Client: The target is an endonuclease domain-containing protein from Pseudomonadota, with this sequence: MRRNMTDAEALMWQLLRNRRLASAKFRRQHPVGRYILDFYCDDKRLAVELDGGQHGEALVYDQTRDAWLENRGIRVLRFWNNEVLSETEAVLEVIYSALV

The starting design is a 90-residue minibinder: SNQEKGQKILNYVKDNYDKLKKLSLEEFKKELKKFFDKNPELAPSYEKAIEFIESVAKPALFIAGRGKLTKGALLIIAINAIRRLLLPDQ

Predicted starting complex, target first:
């Protein structure tokens, strides 16, 4: 039975919850305007978004969404799901560097 | 067709992911230049992409405390830099 949350989303939340990374407070499924952000740190205005596609076919939609967020001062870091699952340490290092 | 340009770059990175993640910064810059040379419609973006990648990579190296990023981190930084560079109204 498939859950609503992907394995990558579940792993990312385990890594970010409870201020586990750089003492940053992340919220899950945070609404901003017409969008719902996968993970959002308000103190740093940093969104972490996971792409479920195994290809870049969502680029056009993500560009409009990401541009809207960037124009409102929200930085977007985006990762493919398989990057989160197979390159976990590198993903965390990238997020960490954006937090500090 | 910024959409098509962005997709072409991301497809290249995705198709070559395992190779690219192993490269040093200098090796990565050489590979990226080869890709842009073969795709001249993308060439105006190359120098901006390199400058932006370096501007993000240097702080990440300082934070790591060893002058060395985790394998794959440089590539992930580069992918995110390219996505941001290609955003409309940058």
């Amino acid at each position: 039975m498939r859950r609503n949350m992907t394995d990558a989303e579940a792993l990312m939340w385990q890594l970010l919850r409870n201020r586990r990374l750089a003492s940053a407070k992340f919220r899950r499924q945070h609404p901003v305007g017409r969008y719902i952000l996968d993970f959002y740190c308000d103190d740093k205005r940093l969104a972490v978004e996971l792409d479920g596609g195994q290809h870049g076919e969502a680029l056009v939609y993500d560009q409009t969404r990401d541009a809207w967020l960037e124009n409102r001062g929200i930085r977007v870091l985006r990762f493919w799901n398989n990057e989160v699952l197979s390159e976990t340490e590198a993903v965390l290092e990238v997020i960490y560097s954006a937090l500090v | 067709s910024n959409q098509e340009k962005g997709q072409k770059i991301l497809n290249y990175v995705k198709d070559n992911y395992d190779k690219l993640k192993k490269l040093s910064l200098e090796e990565f810059k050489k590979e990226l230049k080869k890709f842009f040379d073969k795709n001249p419609e993308l060439a105006p973006s190359y120098e901006k992409a390199i400058e932006f990648i370096e501007s993000v990579a240097k702080p990440a190296l300082f934070i790591a405390g060893r002058g060395k990023l985790t394998k794959g981190a440089l590539l992930i930084i580069a992918i995110n830099a390219i996505r941001r560079l290609l955003l409309p109204d940058q």

How does it sit on the target?

Consultant: The complexes are computer models, so both structures and binding outcomes are predicted, not measured. Binder helix 4 lies across the target's strands and neighbouring helices. Its Ile76 nestles against target Phe79, Ala90, Val91 and Val94, while its Asn80 hydrogen-bonds to the backbone of target Arg78. Binder helix 1 meets target Leu59 and Trp80, and helix 3 reaches target Tyr96 and Ser97.

Client: Taking that as the reference, what does the first trial, Q7K/I79K/N80Q/R84Q, do?

Consultant: It is predicted to be severely damaging. In the reference, binder Gln7 touches target Leu59, Ile79 rests on target Trp80, and Arg84 pairs with target Glu70. The swaps put charges at the first two sites, neutralize the third and lengthen binder Asn80. No reliable pose emerges, and no single swap can be blamed.

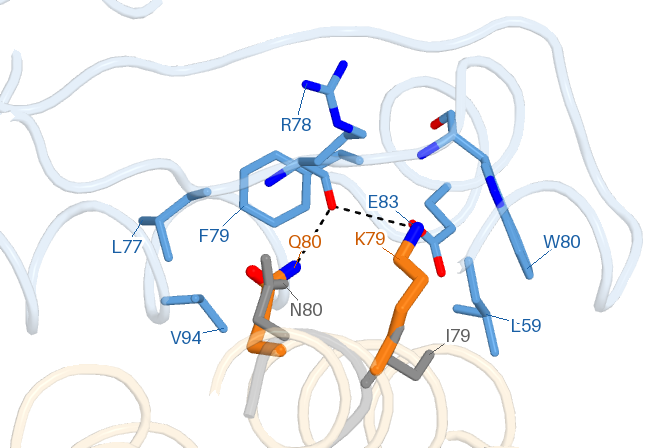
N80Q and I79K near target Arg78, Trp80 and Glu83, with old side chains gray, new ones orange and target residues blue. Dashes in these pictures mark polar contacts in a single prediction; the text counts only contacts that most of the models share.

Client: What about L10A/N11Q/K21R/R83Q?

Consultant: The modelled interface deteriorates sharply. Alanine shortens binder Leu10, which covers target Leu59, and glutamine removes the charge that pairs Arg83 with target Asp51. Binder position 21, partner of target Glu87, stays positive, while Asn11 has no regular contact. The first two look likelier causes, but the variant cannot be placed reliably.

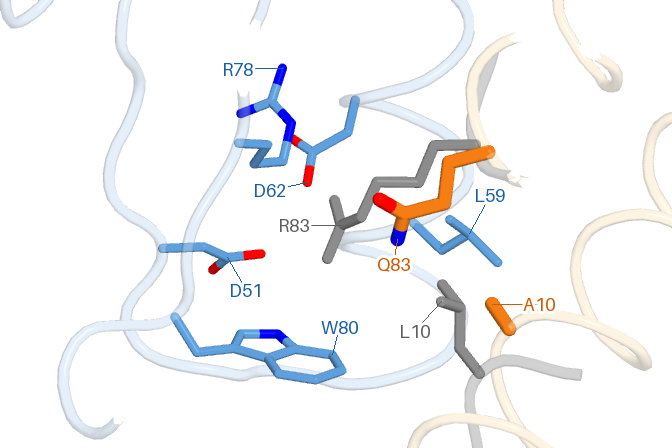
R83Q and L10A with target Asp51, Leu59 and Arg78.

Client: And I76W alone, in helix 4?

Consultant: That is expected to hurt badly. Binder Ile76 fits a hydrophobic patch between target Phe79 and the helix carrying Val94. With tryptophan there is no dependable pose, which suggests the site has too little room for its fused rings.

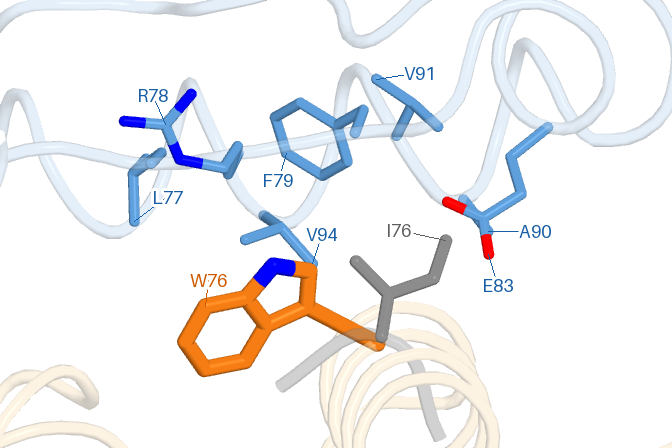
I76W among target Phe79, Ala90, Val91 and Val94.

Client: How does R83N fare, further along that helix?

Consultant: It is predicted to weaken binding greatly. Binder Arg83 forms a salt bridge with target Asp51 and lies along target Arg78, despite their like charges. Asparagine leaves the pose uncertain, probably because it has neither the reach nor the charge.

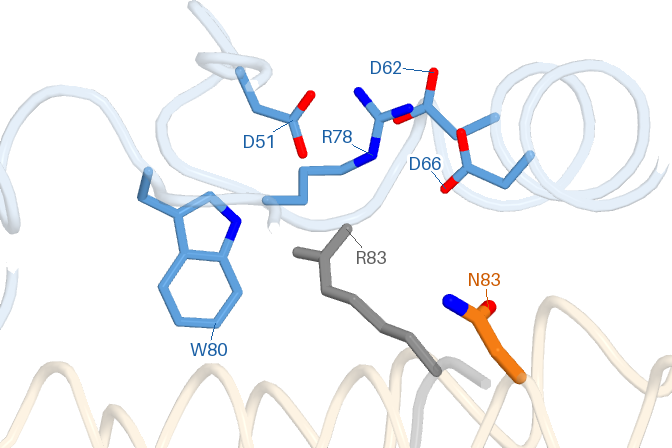
R83N laid onto the earlier pose, beside target Asp51 and Arg78.

Client: What happens with L10F/L69E/R84V?

Consultant: Heavy damage is predicted. Binder Leu10 becomes bulkier beside target Leu59, loop residue Leu69 turns acidic near target Glu93, and valine cannot reproduce Arg84's pairing with target Glu70. Crowding, repulsion and lost attraction are all plausible, with no trustworthy pose to separate them.

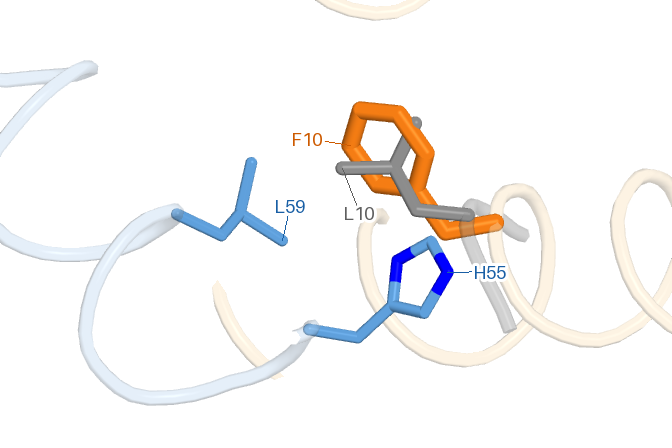
L10F near target His55 and Leu59.

Client: And K14E/Y17F/L69Q/R83G?

Consultant: This is expected to hurt greatly. In the reference, binder Lys14 and Tyr17 lean on target Trp80, and Tyr17 hydrogen-bonds to target Glu83. The swaps reverse the lysine's charge, remove the tyrosine's hydroxyl, make peripheral Leu69 polar and delete Arg83's side chain. The pose is unresolved. Given R83N, losing the arginine might be enough.

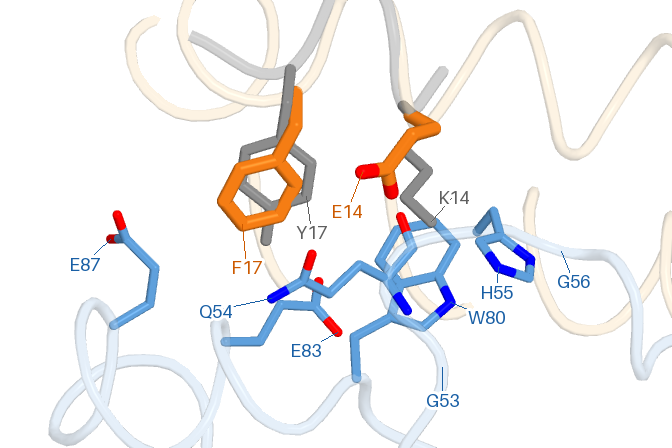
K14E and Y17F laid onto the earlier pose, with target Trp80, Glu83 and Glu87.

Client: What does T70N do, in the loop before helix 4?

Consultant: The modelled interface improves, making this the reference. Binder Thr70 touches target Glu89 and Ala90 and hydrogen-bonds to Glu93. Asparagine touches all three and bonds instead to the Ala90 backbone, while binder Ala73 gains contact with target Glu93. The amide may seat the loop more snugly against that helix.

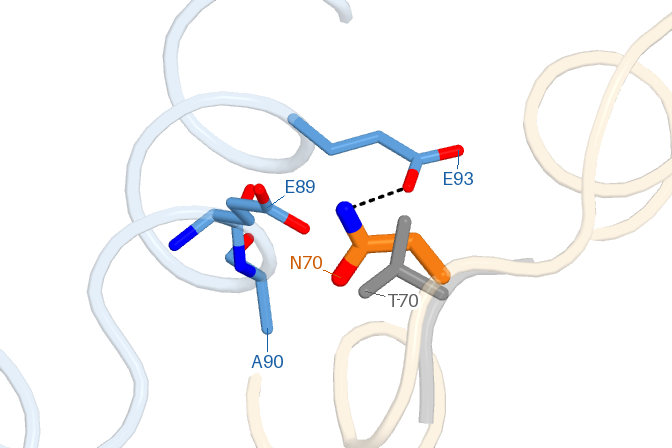
T70N against target Glu89, Ala90 and Glu93.

Client: How about N2D/L20F/I63L/L86F?

Consultant: The set is predicted to be advantageous and is carried forward. Binder positions 2 and 20 have no lasting target contact before or after, position 63 only grazes target Ser97 either way, and Phe86 newly brushes target Gln63. These contacts do not explain the gain.

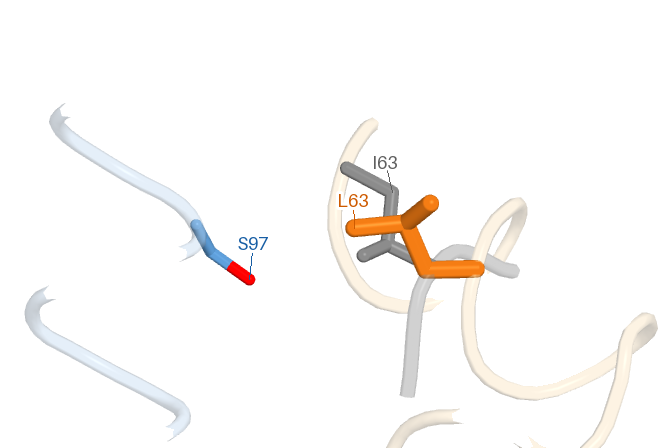
I63L beside target Ser97.

Client: What comes of Q3N/L63I/I79K?

Consultant: It is predicted to strengthen binding and becomes the reference. Binder Lys79 keeps isoleucine's contact with target Trp80, adding a salt bridge to Glu83 and a hydrogen bond to the Arg78 backbone, which binder Arg83 gives up. Lysine seems suited here, offering a hydrocarbon stem to the ring and a charged tip to the acid, so it may be blameless in the first trial.

Credit cannot be isolated, though: binder Asn3 adds a hydrogen bond to target Gln63, and the restored Ile63 rests against target Ser97 and Val100.

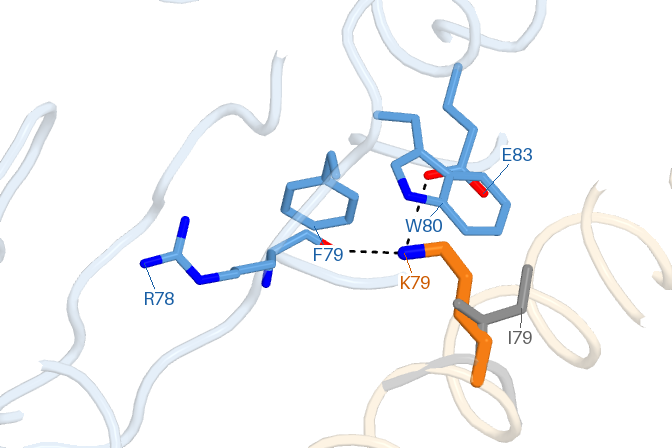
I79K with target Arg78, Trp80 and Glu83.

Client: And I63Y, in helix 3?

Consultant: It is predicted to be tolerated, with no clear change, so the reference keeps isoleucine. Tyrosine loses the contacts with target Ser97 and Val100, suggesting that they contribute little in this pose.

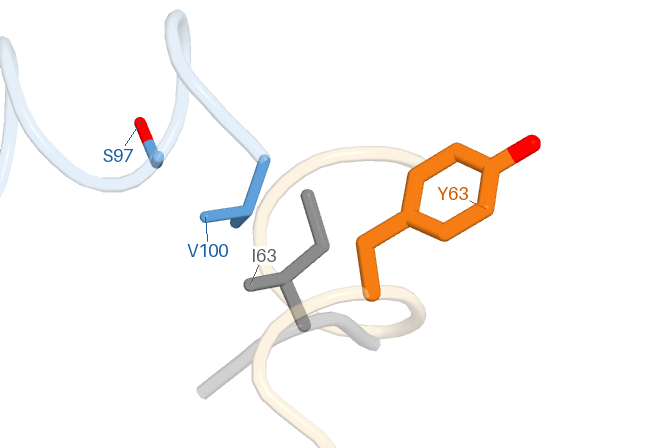
I63Y near target Ser97 and Val100.

Client: What about K14T, in helix 1?

Consultant: This swap is expected to help, and it joins the reference. Binder Lys14 leans on target Trp80, whereas threonine has no persistent contact. The pose shifts, bringing binder Phe62 onto target Tyr96, Ser97 and Val100, while binder Asn3 leaves target Gln63 and Tyr17 leaves target Trp80. The benefit is probably indirect, with the shorter side chain letting the binder settle differently.

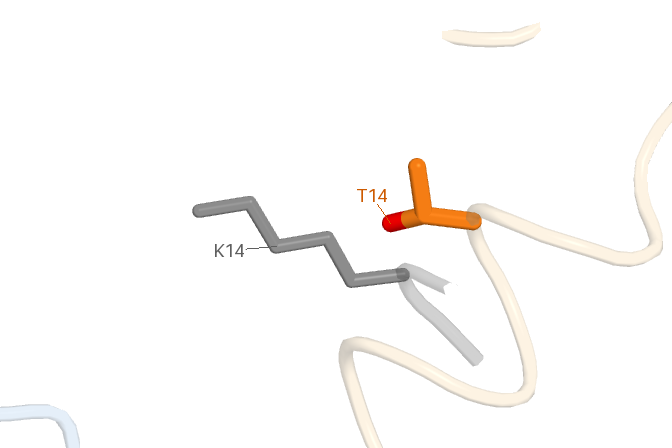
K14T, with the old binder laid onto the new pose and no target residue close enough to draw.

Client: How does F62N/K79Q/R84T compare?

Consultant: The modelled interface deteriorates markedly. Binder Asn62 loses phenylalanine's hold around target Tyr96. Binder Gln79 only skims target Trp80 and Glu83, and Thr84 hardly reaches target Glu70, so both positions lose their salt bridges. The pose shifts, and new contacts, including binder Lys21 with target Glu87, apparently cannot compensate. Any of the swaps could contribute.

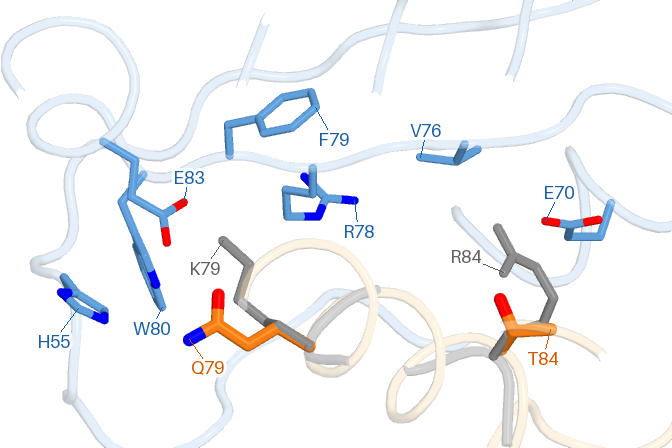
K79Q and R84T with target Glu70, Trp80 and Glu83.

Client: And R66K/I77W/K79Y?

Consultant: Binding is predicted to weaken substantially. In helix 3, binder Arg66 pairs with target Glu93 and lies against Tyr96; lysine does neither, despite keeping the charge. Binder Tyr79 loses the salt bridge to target Glu83 and only brushes Leu59 and Trp80. Binder Trp77 makes fuller contact with target Val94, but the pose moves and binder Phe62 comes away. The swaps' individual costs are unclear.

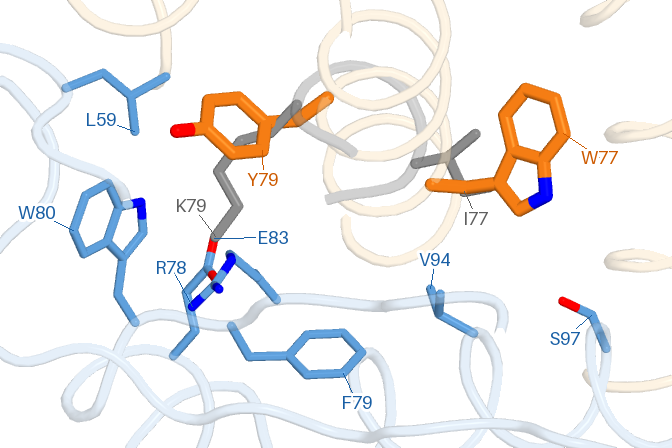
K79Y and I77W near target Trp80, Glu83 and Val94.

Client: What does R66Y do alone?

Consultant: It is predicted to be strongly damaging. Tyrosine cannot form the salt bridge to target Glu93 and scarcely meets Tyr96. Although binder Ile77 gains contact with target Val94, an aromatic ring seems a poor substitute for arginine's long, charged side chain.

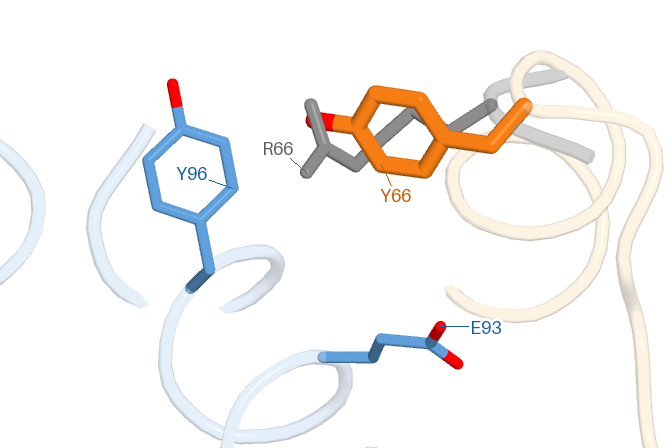
R66Y beside target Glu93 and Tyr96.

Client: What about N3E/G72S/N80Y?

Consultant: That combination is expected to hurt considerably. Binder Glu3 loses asparagine's hydrogen bonds to the backbone of target Leu59 and Val60. Binder Tyr80 still touches target Leu77 but loses the Arg78 backbone bond, and binder Arg84 loses its bond to target Val76. In helix 4, Ser72 gains a hydrogen bond to target Glu87. The lost backbone bonds plausibly outweigh it, though no swap is isolated.

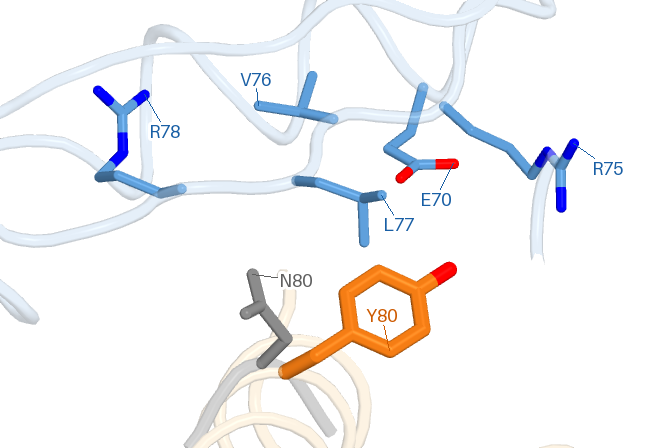
N80Y along target Val76, Leu77 and Arg78.

Client: And N80Q by itself?

Consultant: The modelled interface is about as good as before, and the reference keeps Asn80. Glutamine preserves the contact with target Leu77 and the Arg78 backbone bond, suggesting that the amide is what matters. Binder Arg83 gains a bond to the target Leu59 backbone, while Ile76 loses some packing and Arg84 its bond to target Val76.

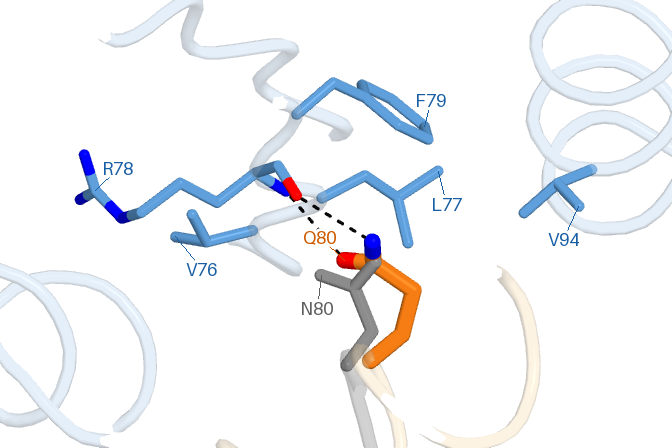
N80Q with target Leu77, Arg78 and Phe79.

Client: How does D2N/N3Q/T14K/K79I fare?

Consultant: These returns to starting residues are predicted to be very damaging. Binder position 2 loses only a glancing contact, but Gln3 trades the backbone bonds for contact with target Gln63, and Ile79 loses the pairing with target Glu83. Binder Lys14 regains target Trp80 and bonds to the Gly53 backbone, yet the pose shifts and binder Phe62 disengages. That fits the indirect explanation for K14T without proving it.

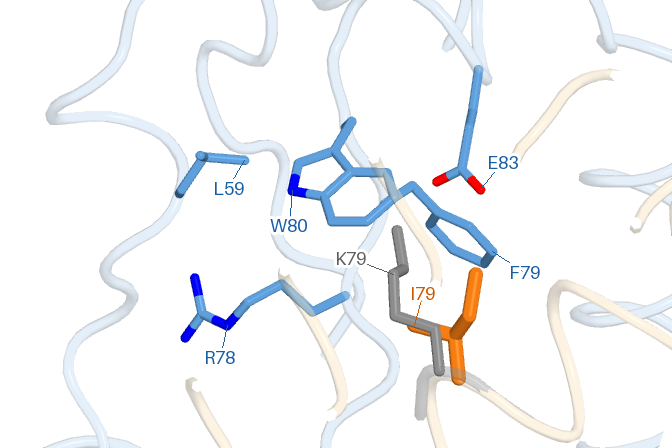
K79I near target Leu59, Trp80 and Glu83.

Client: What happens with R66M?

Consultant: A large weakening of binding is predicted. Methionine is long but uncharged, and holds neither target Glu93 nor Tyr96. Binder Lys68 also loses packing against target Glu89, and Arg84 its bond to target Val76, although Ile77 gains target Val94. Together with tyrosine and lysine, this suggests the site favors arginine's flat, charged end group.

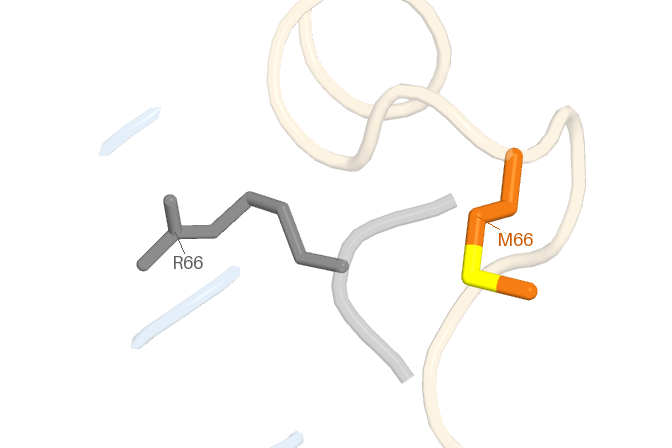
R66M, with the old binder laid onto the new pose and no target residue near enough to show.

Client: Which design comes out best overall?

Consultant: The reference reached with K14T, which carries N2D/Q3N/K14T/L20F/T70N/I79K/L86F. Its interface is confidently modelled and predicted to be far better than the starting one.

Its sequence is: SDNEKGQKILNYVTDNYDKFKKLSLEEFKKELKKFFDKNPELAPSYEKAIEFIESVAKPALFIAGRGKLNKGALLIIAKNAIRRLFLPDQ

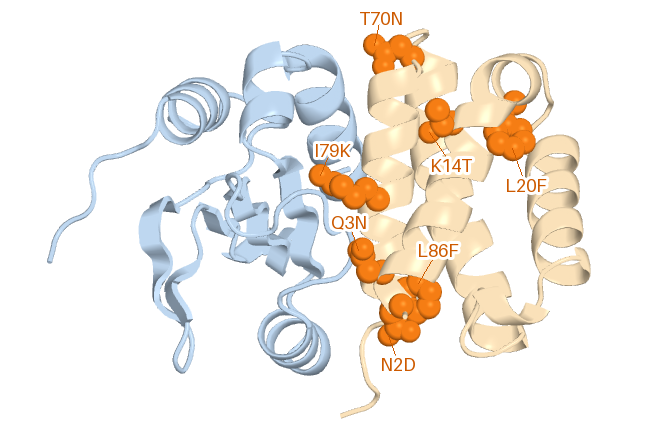
The whole final complex, with the target pale blue, the binder pale orange and side chains that differ from the start as orange spheres.

Client: So what does this target want from a binder?

Consultant: The predictions favor a compact hydrophobic residue at binder position 76, against target Phe79 and Val94, and an amide at 80 to bond with the strand backbone. Around these, they favor long, positive side chains facing the target's acids: Arg66 with Glu93, Lys79 with Glu83 and Arg84 with Glu70. Binder Arg83 also looks worth keeping, although its starting salt bridge is absent from the final model.

At the edges, they favor binder Phe62 against target Tyr96, Asn3 along the target's Leu59 loop, and threonine over lysine at 14. Asparagine is preferred to threonine at 70, though its contacts do not persist in the final pose. Support for positions 3, 62, 79 and 84 is less direct, since it comes from combined swaps.

The predictions argue against a bulky ring at 76, replacing Arg66 or Arg83, and giving up backbone hydrogen bonds or salt bridges for larger aromatic side chains.